Student: The target is basic phospholipase A2 PA-9C-like isoform X1 from Ptychodera flava.

Target sequence: MAFRTVARHKVLGLLFGLCFLTTHCFAEEDNTELEDEVSEETVGAQNLLQFGGMILCTTRRNPLDYNNYGCYCGKGGSGRAVDGVDRCCETHDRCYSNAIKNHGCPSWYVYVASYNAVCTRCLPLWSYGFHHRRKCKHAVCQCDSEAAKCFARNTYNRSYKGYDKKKNC

Starting minibinder: QKESKKYEKNLKEARKAVREIVKKYKGNPDKINKEVIKYMKKTNNIPEHEEPPEKFGPDAVTPQDFAVILMEELAKQ

Backbone model:
Amino acid sequence: MAFRTVARHKVLGLLFGLCFLTTHCFAEEDNTELEDEVSEETVGAQNLLQFGGMILCTTRRNPLDYNNYGCYCGKGGSGRAVDGVDRCCETHDRCYSNAIKNHGCPSWYVYVASYNAVCTRCLPLWSYGFHHRRKCKHAVCQCDSEAAKCFARNTYNRSYKGYDKKKNC
Amino acid sequence: QKESKKYEKNLKEARKAVREIVKKYKGNPDKINKEVIKYMKKTNNIPEHEEPPEKFGPDAVTPQDFAVILMEELAKQ
């Protein structure tokens, strides 16, 4: 459950915390750390930043480099993938479609799912406890992880950044 | 990819809103994330407690768009 993850970090933390990827930014000895854990889980159910963090972790490139690239990277997707990076995006699009069809993801949720990961390592399904979206969260994590690793093993070609998808795809 | 005039206007407004959120809550990525998602639901006429539609309209600024916008605005800090 997200409660236990956040609570565990608060209990262990009082040390200098890192404000990176995990959103744990503590000043030492913050007296407000014992706030209501229930409200944190409710508000923290969605996260726009996790895929970008995986991309940064694996490629050391700005995640924005993989937006508006080729025919599949970014919004939309049609035609032939232009290279290996673009095939990563095509596969990622299909992975999201599969998560929606088979793993209980609402179509909007795949873009805002919060999940339990360290870099590209998705934590096991049981790390979510009995969360009603646990299968969806895990599936989206796997989609994002595989895409980030795929990007890292393929050559990035700047000529496909800003590709005119309307004309060429 | 759709490129309607209404979409471009909505995108410009979304960028402005996200920029203000990032400035207001600088140093608090959890609060920034929550406020951007709240704005996203508002602009798509989605009550906070309801699920969005399966597909967004051609002029909608989507969750995917907001993820990109948020990363862009954070990178300017």

Tutor: Every structure and change in binding here is predicted, not measured.

Student: Would K34L+V36D strengthen the binder's grip?

Tutor: No, the predicted grip is far weaker. In the binder's helix 2, Lys34 grazes target Val43 and Val36 rests against target Leu48. The candidate has no reliable pose. A charge beside that leucine is plausibly costly, but neither substitution is tested alone.

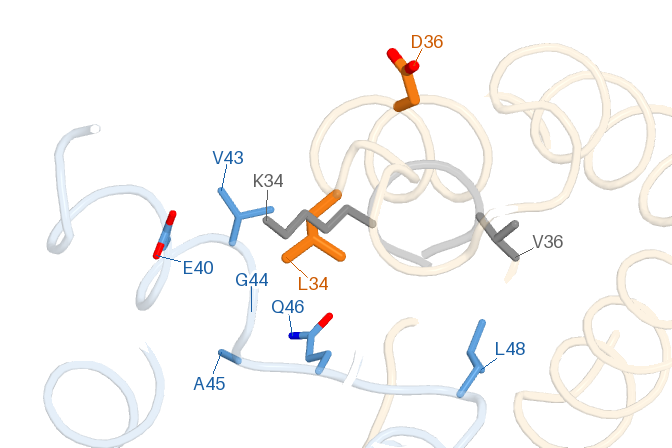
K34L+V36D is overlaid on the earlier pose near target Val43 and Leu48, with old side chains gray, new ones orange and target residues blue. These views use one predicted model apiece and draw its polar contacts as dashes; the text follows the consensus of the predictions, so the two can differ.

Student: Does E54Q+P63D make this a weaker binder?

Tutor: Yes, far weaker in the prediction, with no dependable pose. Binder loop residue Glu54 originally hydrogen-bonds through its backbone to target Ser107, while Pro63, in helix 3, skims target Leu48, Trp108, Tyr111 and Val112. Aspartate may suit those nonpolar neighbours poorly.

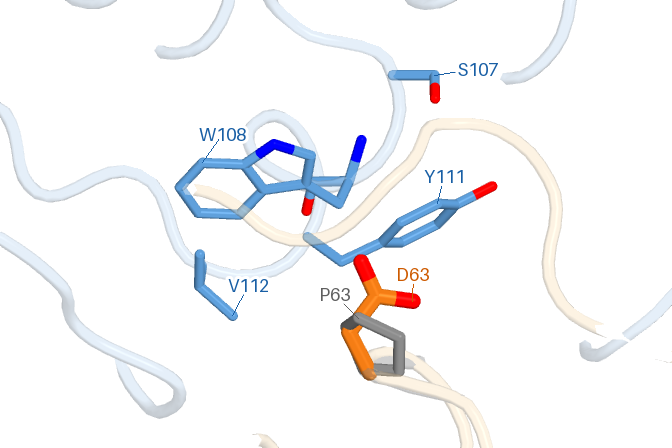
P63D is overlaid on the earlier pose near target Trp108, Tyr111 and Val112.

Student: Is Q1E favourable or unfavourable for binding?

Tutor: Neither; it is predicted to be neutral. The binder's first residue leaves target Lys75 to brush Lys165 and Lys166. The pose shifts, and binder Met71 loses target Pro63. The starting sequence remains the working design.

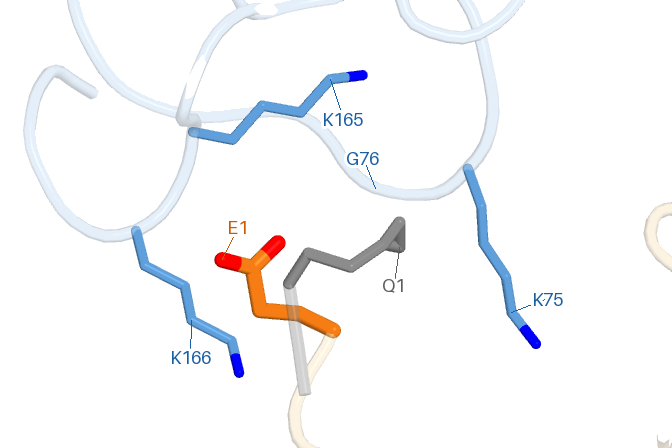
Q1E is shown with target Lys75, Lys165 and Lys166.

Student: What does A67Q do to complex formation?

Tutor: Complex formation is predicted to be favoured. Like alanine, glutamine at this helix 3 position meets target Leu48, but its longer side chain also hydrogen-bonds to the backbone of target Tyr111. That reach may explain the gain, although binder Met71 loses target Pro63. This becomes the working design.

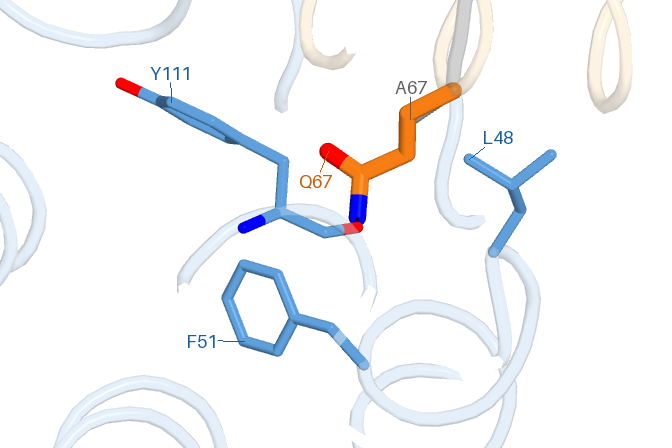
A67Q is shown with target Leu48, Phe51 and Tyr111.

Student: Would Q64E strengthen the grip?

Tutor: No, predicted binding stays roughly where it was. Either side chain in helix 3 lies against target Lys75 and Tyr111, and the added charge brings no evident benefit.

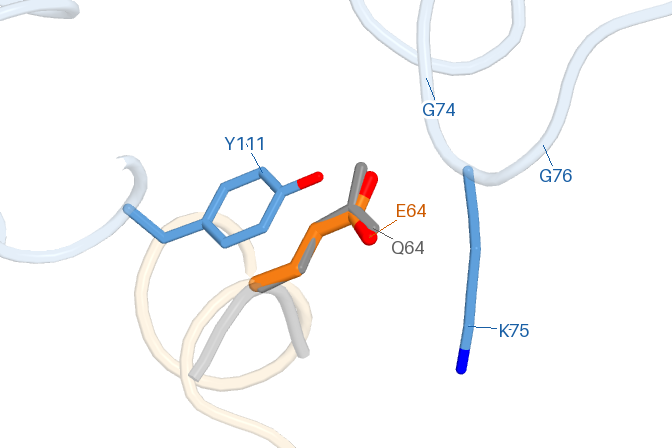
Q64E is shown with target Lys75 and Tyr111.

Student: Does L70F weaken binding?

Tutor: Yes, it is predicted to. Phenylalanine keeps this helix 3 position against target Leu48 and Leu49, but the pose moves, suggesting that the bulkier ring fits less comfortably.

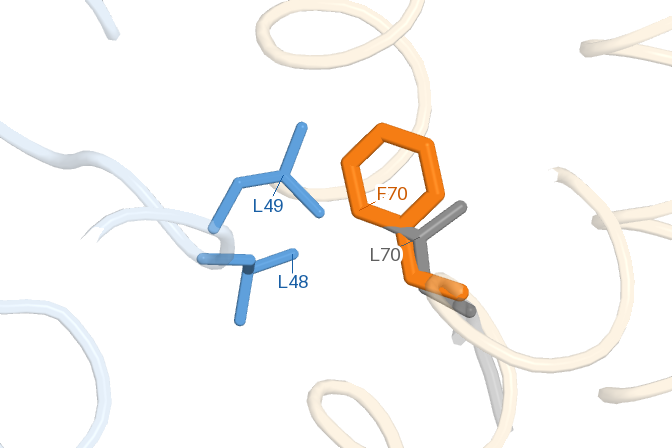
L70F is shown with target Leu48 and Leu49.

Student: Is P29A+N33Y favourable or unfavourable?

Tutor: Strongly unfavourable, as modelled. In helix 2, binder Asn33 hydrogen-bonds to the backbone of target Gln46 and Leu48. Tyrosine instead leans on Leu48 and Val112 and bonds to the Val112 backbone. Binder position 29 trades a faint contact with target Leu49 for one with Ala45. In the shifted pose, binder Val36 and Ile37 both lose target Leu48, which may outweigh the new contacts.

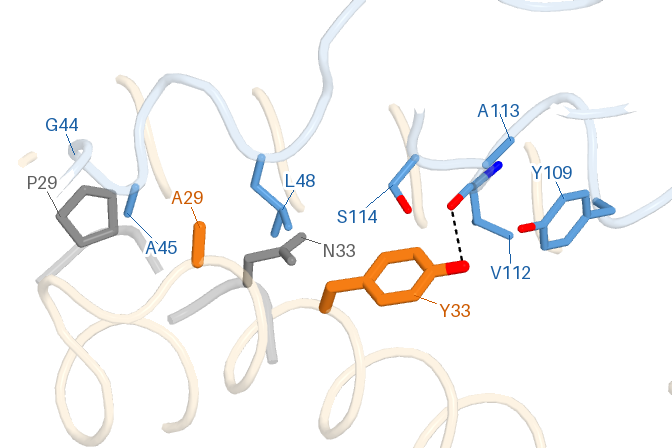
P29A+N33Y is shown with target Ala45, Leu48 and Val112.

Student: How does D30N affect complex formation?

Tutor: It is predicted to leave it about the same. Binder Asp30, in helix 2, has no lasting contact, and asparagine only grazes target Glu37 and Glu41. The pose shifts and binder Gln67 loses its hydrogen bond to target Tyr111, so that bond may be dispensable.

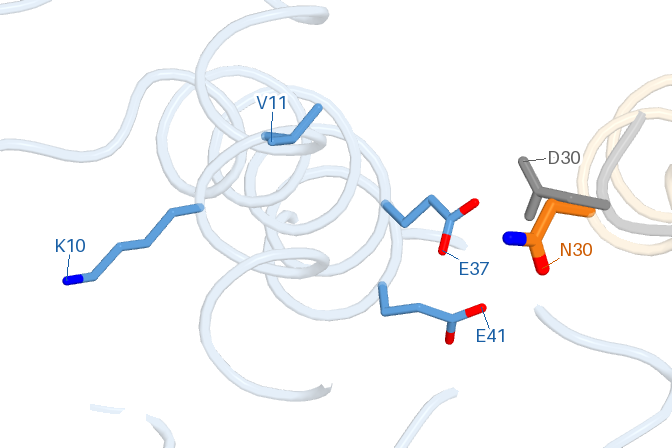
D30N is shown with target Glu37 and Glu41.

Student: Would N33Y+M40F tighten the grip?

Tutor: No, the computed grip is far weaker, and no trustworthy pose emerges. Binder Met40, also in helix 2, has no stable contact beforehand. Replacing Asn33, with its bonds to the target backbone, is again a possible cause, though M40F could contribute.

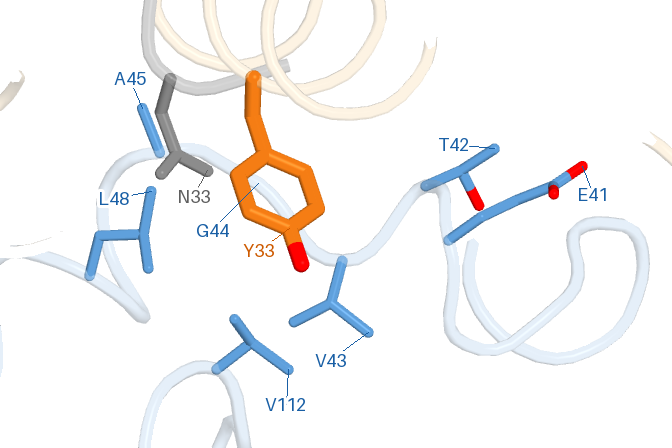
N33Y is shown with target Ala45, Leu48 and Val112.

Student: Does D30F+N33Q make a weaker binder?

Tutor: Yes, weaker by prediction. Binder Phe30 gains contact with target Gln46. Binder Gln33 keeps both backbone bonds but touches target Leu49 instead of Asn47, and the pose shifts. The contacts don't clearly explain the loss.

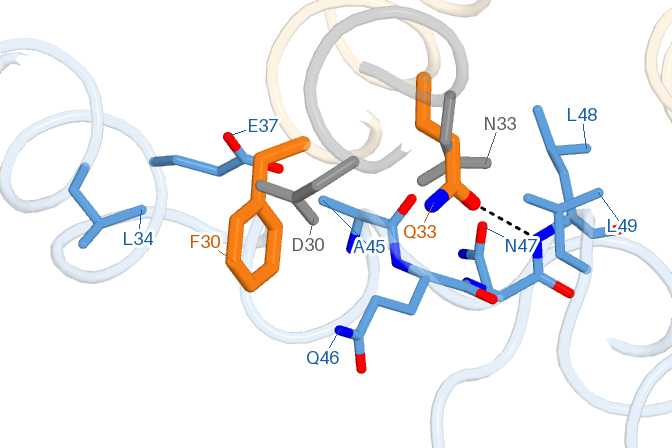
D30F+N33Q is shown with target Gln46, Leu48 and Leu49.

Student: Is E54Q alone favourable or unfavourable?

Tutor: Neither; it looks neutral in the model. Both loop residues make only glancing contact with target Ser107. This points to P63D as the likelier problem in the earlier pair, although the working design now includes A67Q.

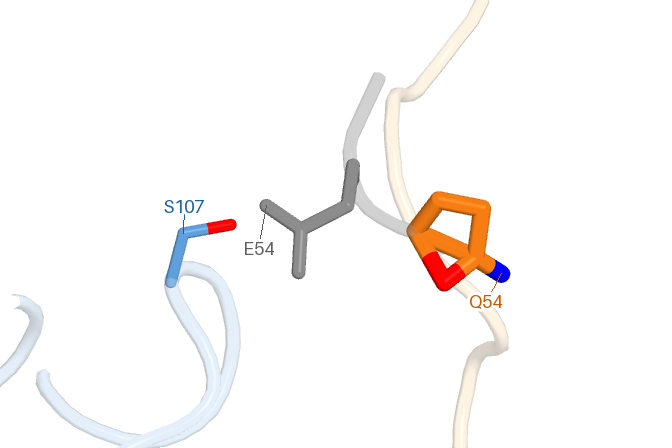
E54Q is shown with target Ser107.

Student: What is expected of K38R+E51D?

Tutor: Complex formation is predicted to be favoured. In the working design, loop residue Glu51 only skims target Trp108; the shorter aspartate settles against it and forms a salt bridge with target Arg133. Binder position 38, in helix 2, grazes target Val43 either way. The contacts suggest E51D matters more, but it isn't isolated. Both substitutions join the working design.

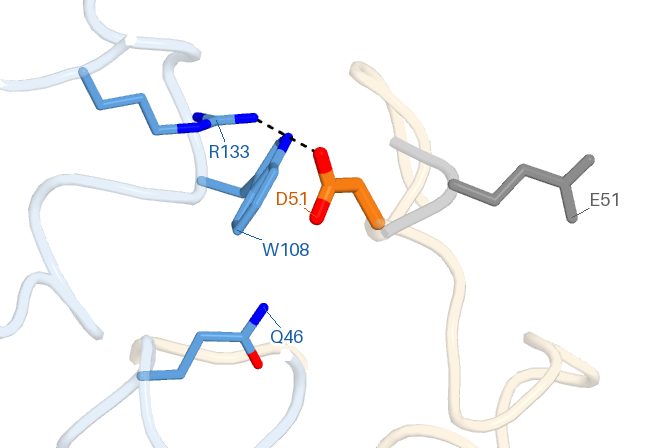
E51D is shown near target Trp108 and Arg133, with the old binder overlaid on the new pose.

Student: Would D51Y+E72N strengthen the grip?

Tutor: No, it greatly weakens the predicted grip. Binder Tyr51 touches target Trp108 and Arg133 and hydrogen-bonds to Glu41, but cannot keep the salt bridge. Binder position 72, in helix 3, stays against target Leu64. The lost charge pair is a plausible cause, though E72N may share responsibility.

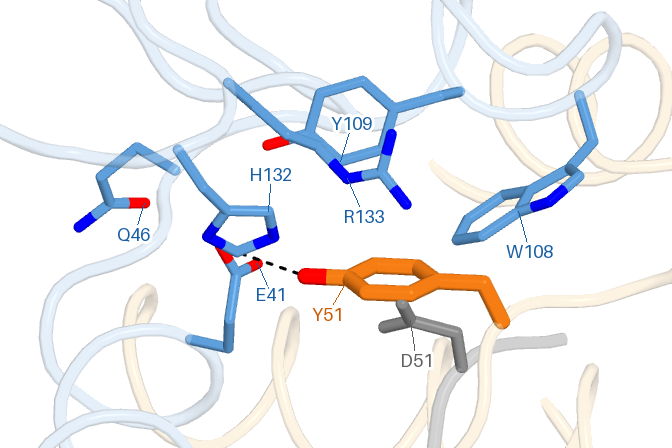
D51Y is shown with target Glu41, Trp108 and Arg133.

Student: Does N33V+H49L weaken binding?

Tutor: Yes, sharply, according to the prediction. Binder Val33 contacts target Ala45, Gln46, Leu48 and Leu49 in a shifted pose, but its side chain cannot make asparagine's hydrogen bonds, which may account for the drop. Binder loop position 49 has no persistent contact before or after.

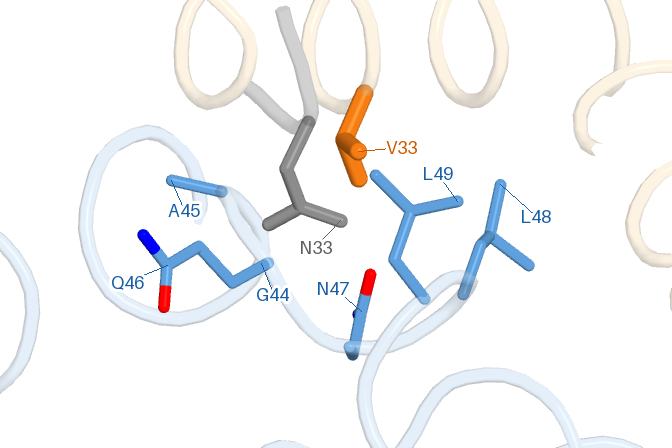
N33V is shown with target Ala45, Gln46, Leu48 and Leu49.

Student: Is T43I+A75M favourable or unfavourable?

Tutor: Favourable, as predicted, and both enter the working design. In helix 3, binder Ala75 scarcely reaches target Asn62 and Leu64, whereas methionine nestles against Leu48, Asn62 and Pro63. Binder position 43, in helix 2, has no steady partner either way. The pose shifts: binder Asn33 exchanges its earlier backbone bonds for one to target Val112, and binder Ile37 gains target Trp108 and Val112. Added nonpolar packing may explain the gain, but neither substitution is tested separately.

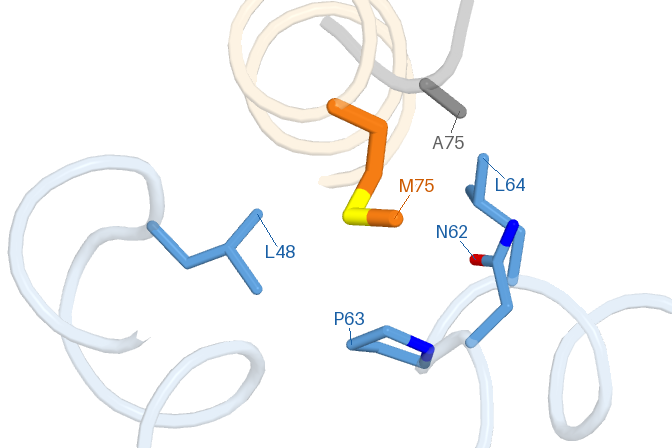
A75M is shown with target Leu48, Asn62, Pro63 and Leu64.

Student: Which candidate is best overall?

Tutor: The one carrying K38R+T43I+E51D+A67Q+A75M, which has a confidently modelled interface and is predicted to bind far better than the start.

Final sequence: QKESKKYEKNLKEARKAVREIVKKYKGNPDKINKEVIRYMKKINNIPEHEDPPEKFGPDAVTPQDFQVILMEELMKQ

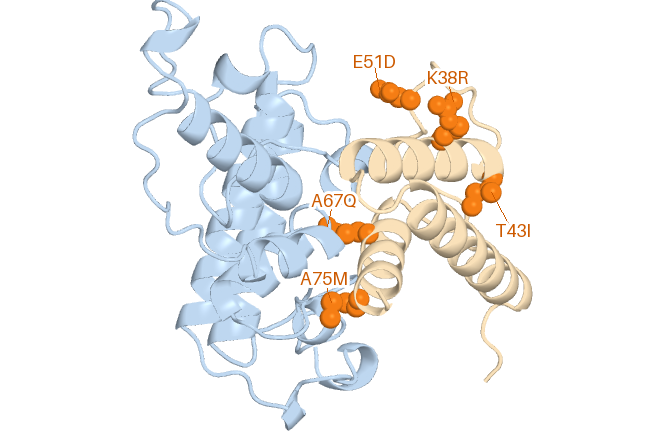
The final complex is shown with the target pale blue, the binder pale orange and the changed side chains as orange spheres.

Student: What does this target want from a binder?

Tutor: The predictions favour aliphatic or methionine side chains along helix 3. Binder Leu70, Met71, Leu74 and Met75 cover a patch including target Leu48, Leu49, Phe51, Pro63 and Leu64. Binder Ile37, Met40, Pro52 and Pro63 gather around target Trp108, while glutamines at binder positions 64 and 67 lie against target Tyr111.

Among polar contacts, they favour binder Asp51 facing target Arg133, binder Asp65 facing target Lys75, and a short amide, Asn33, bonding to the target backbone. Charge changes at binder positions 1, 30, 54 and 64 make little difference.

They disfavour phenylalanine at binder position 70. On the less certain evidence of paired substitutions, they also argue against placing aspartate at 36 or 63, putting tyrosine at 51, or replacing Asn33.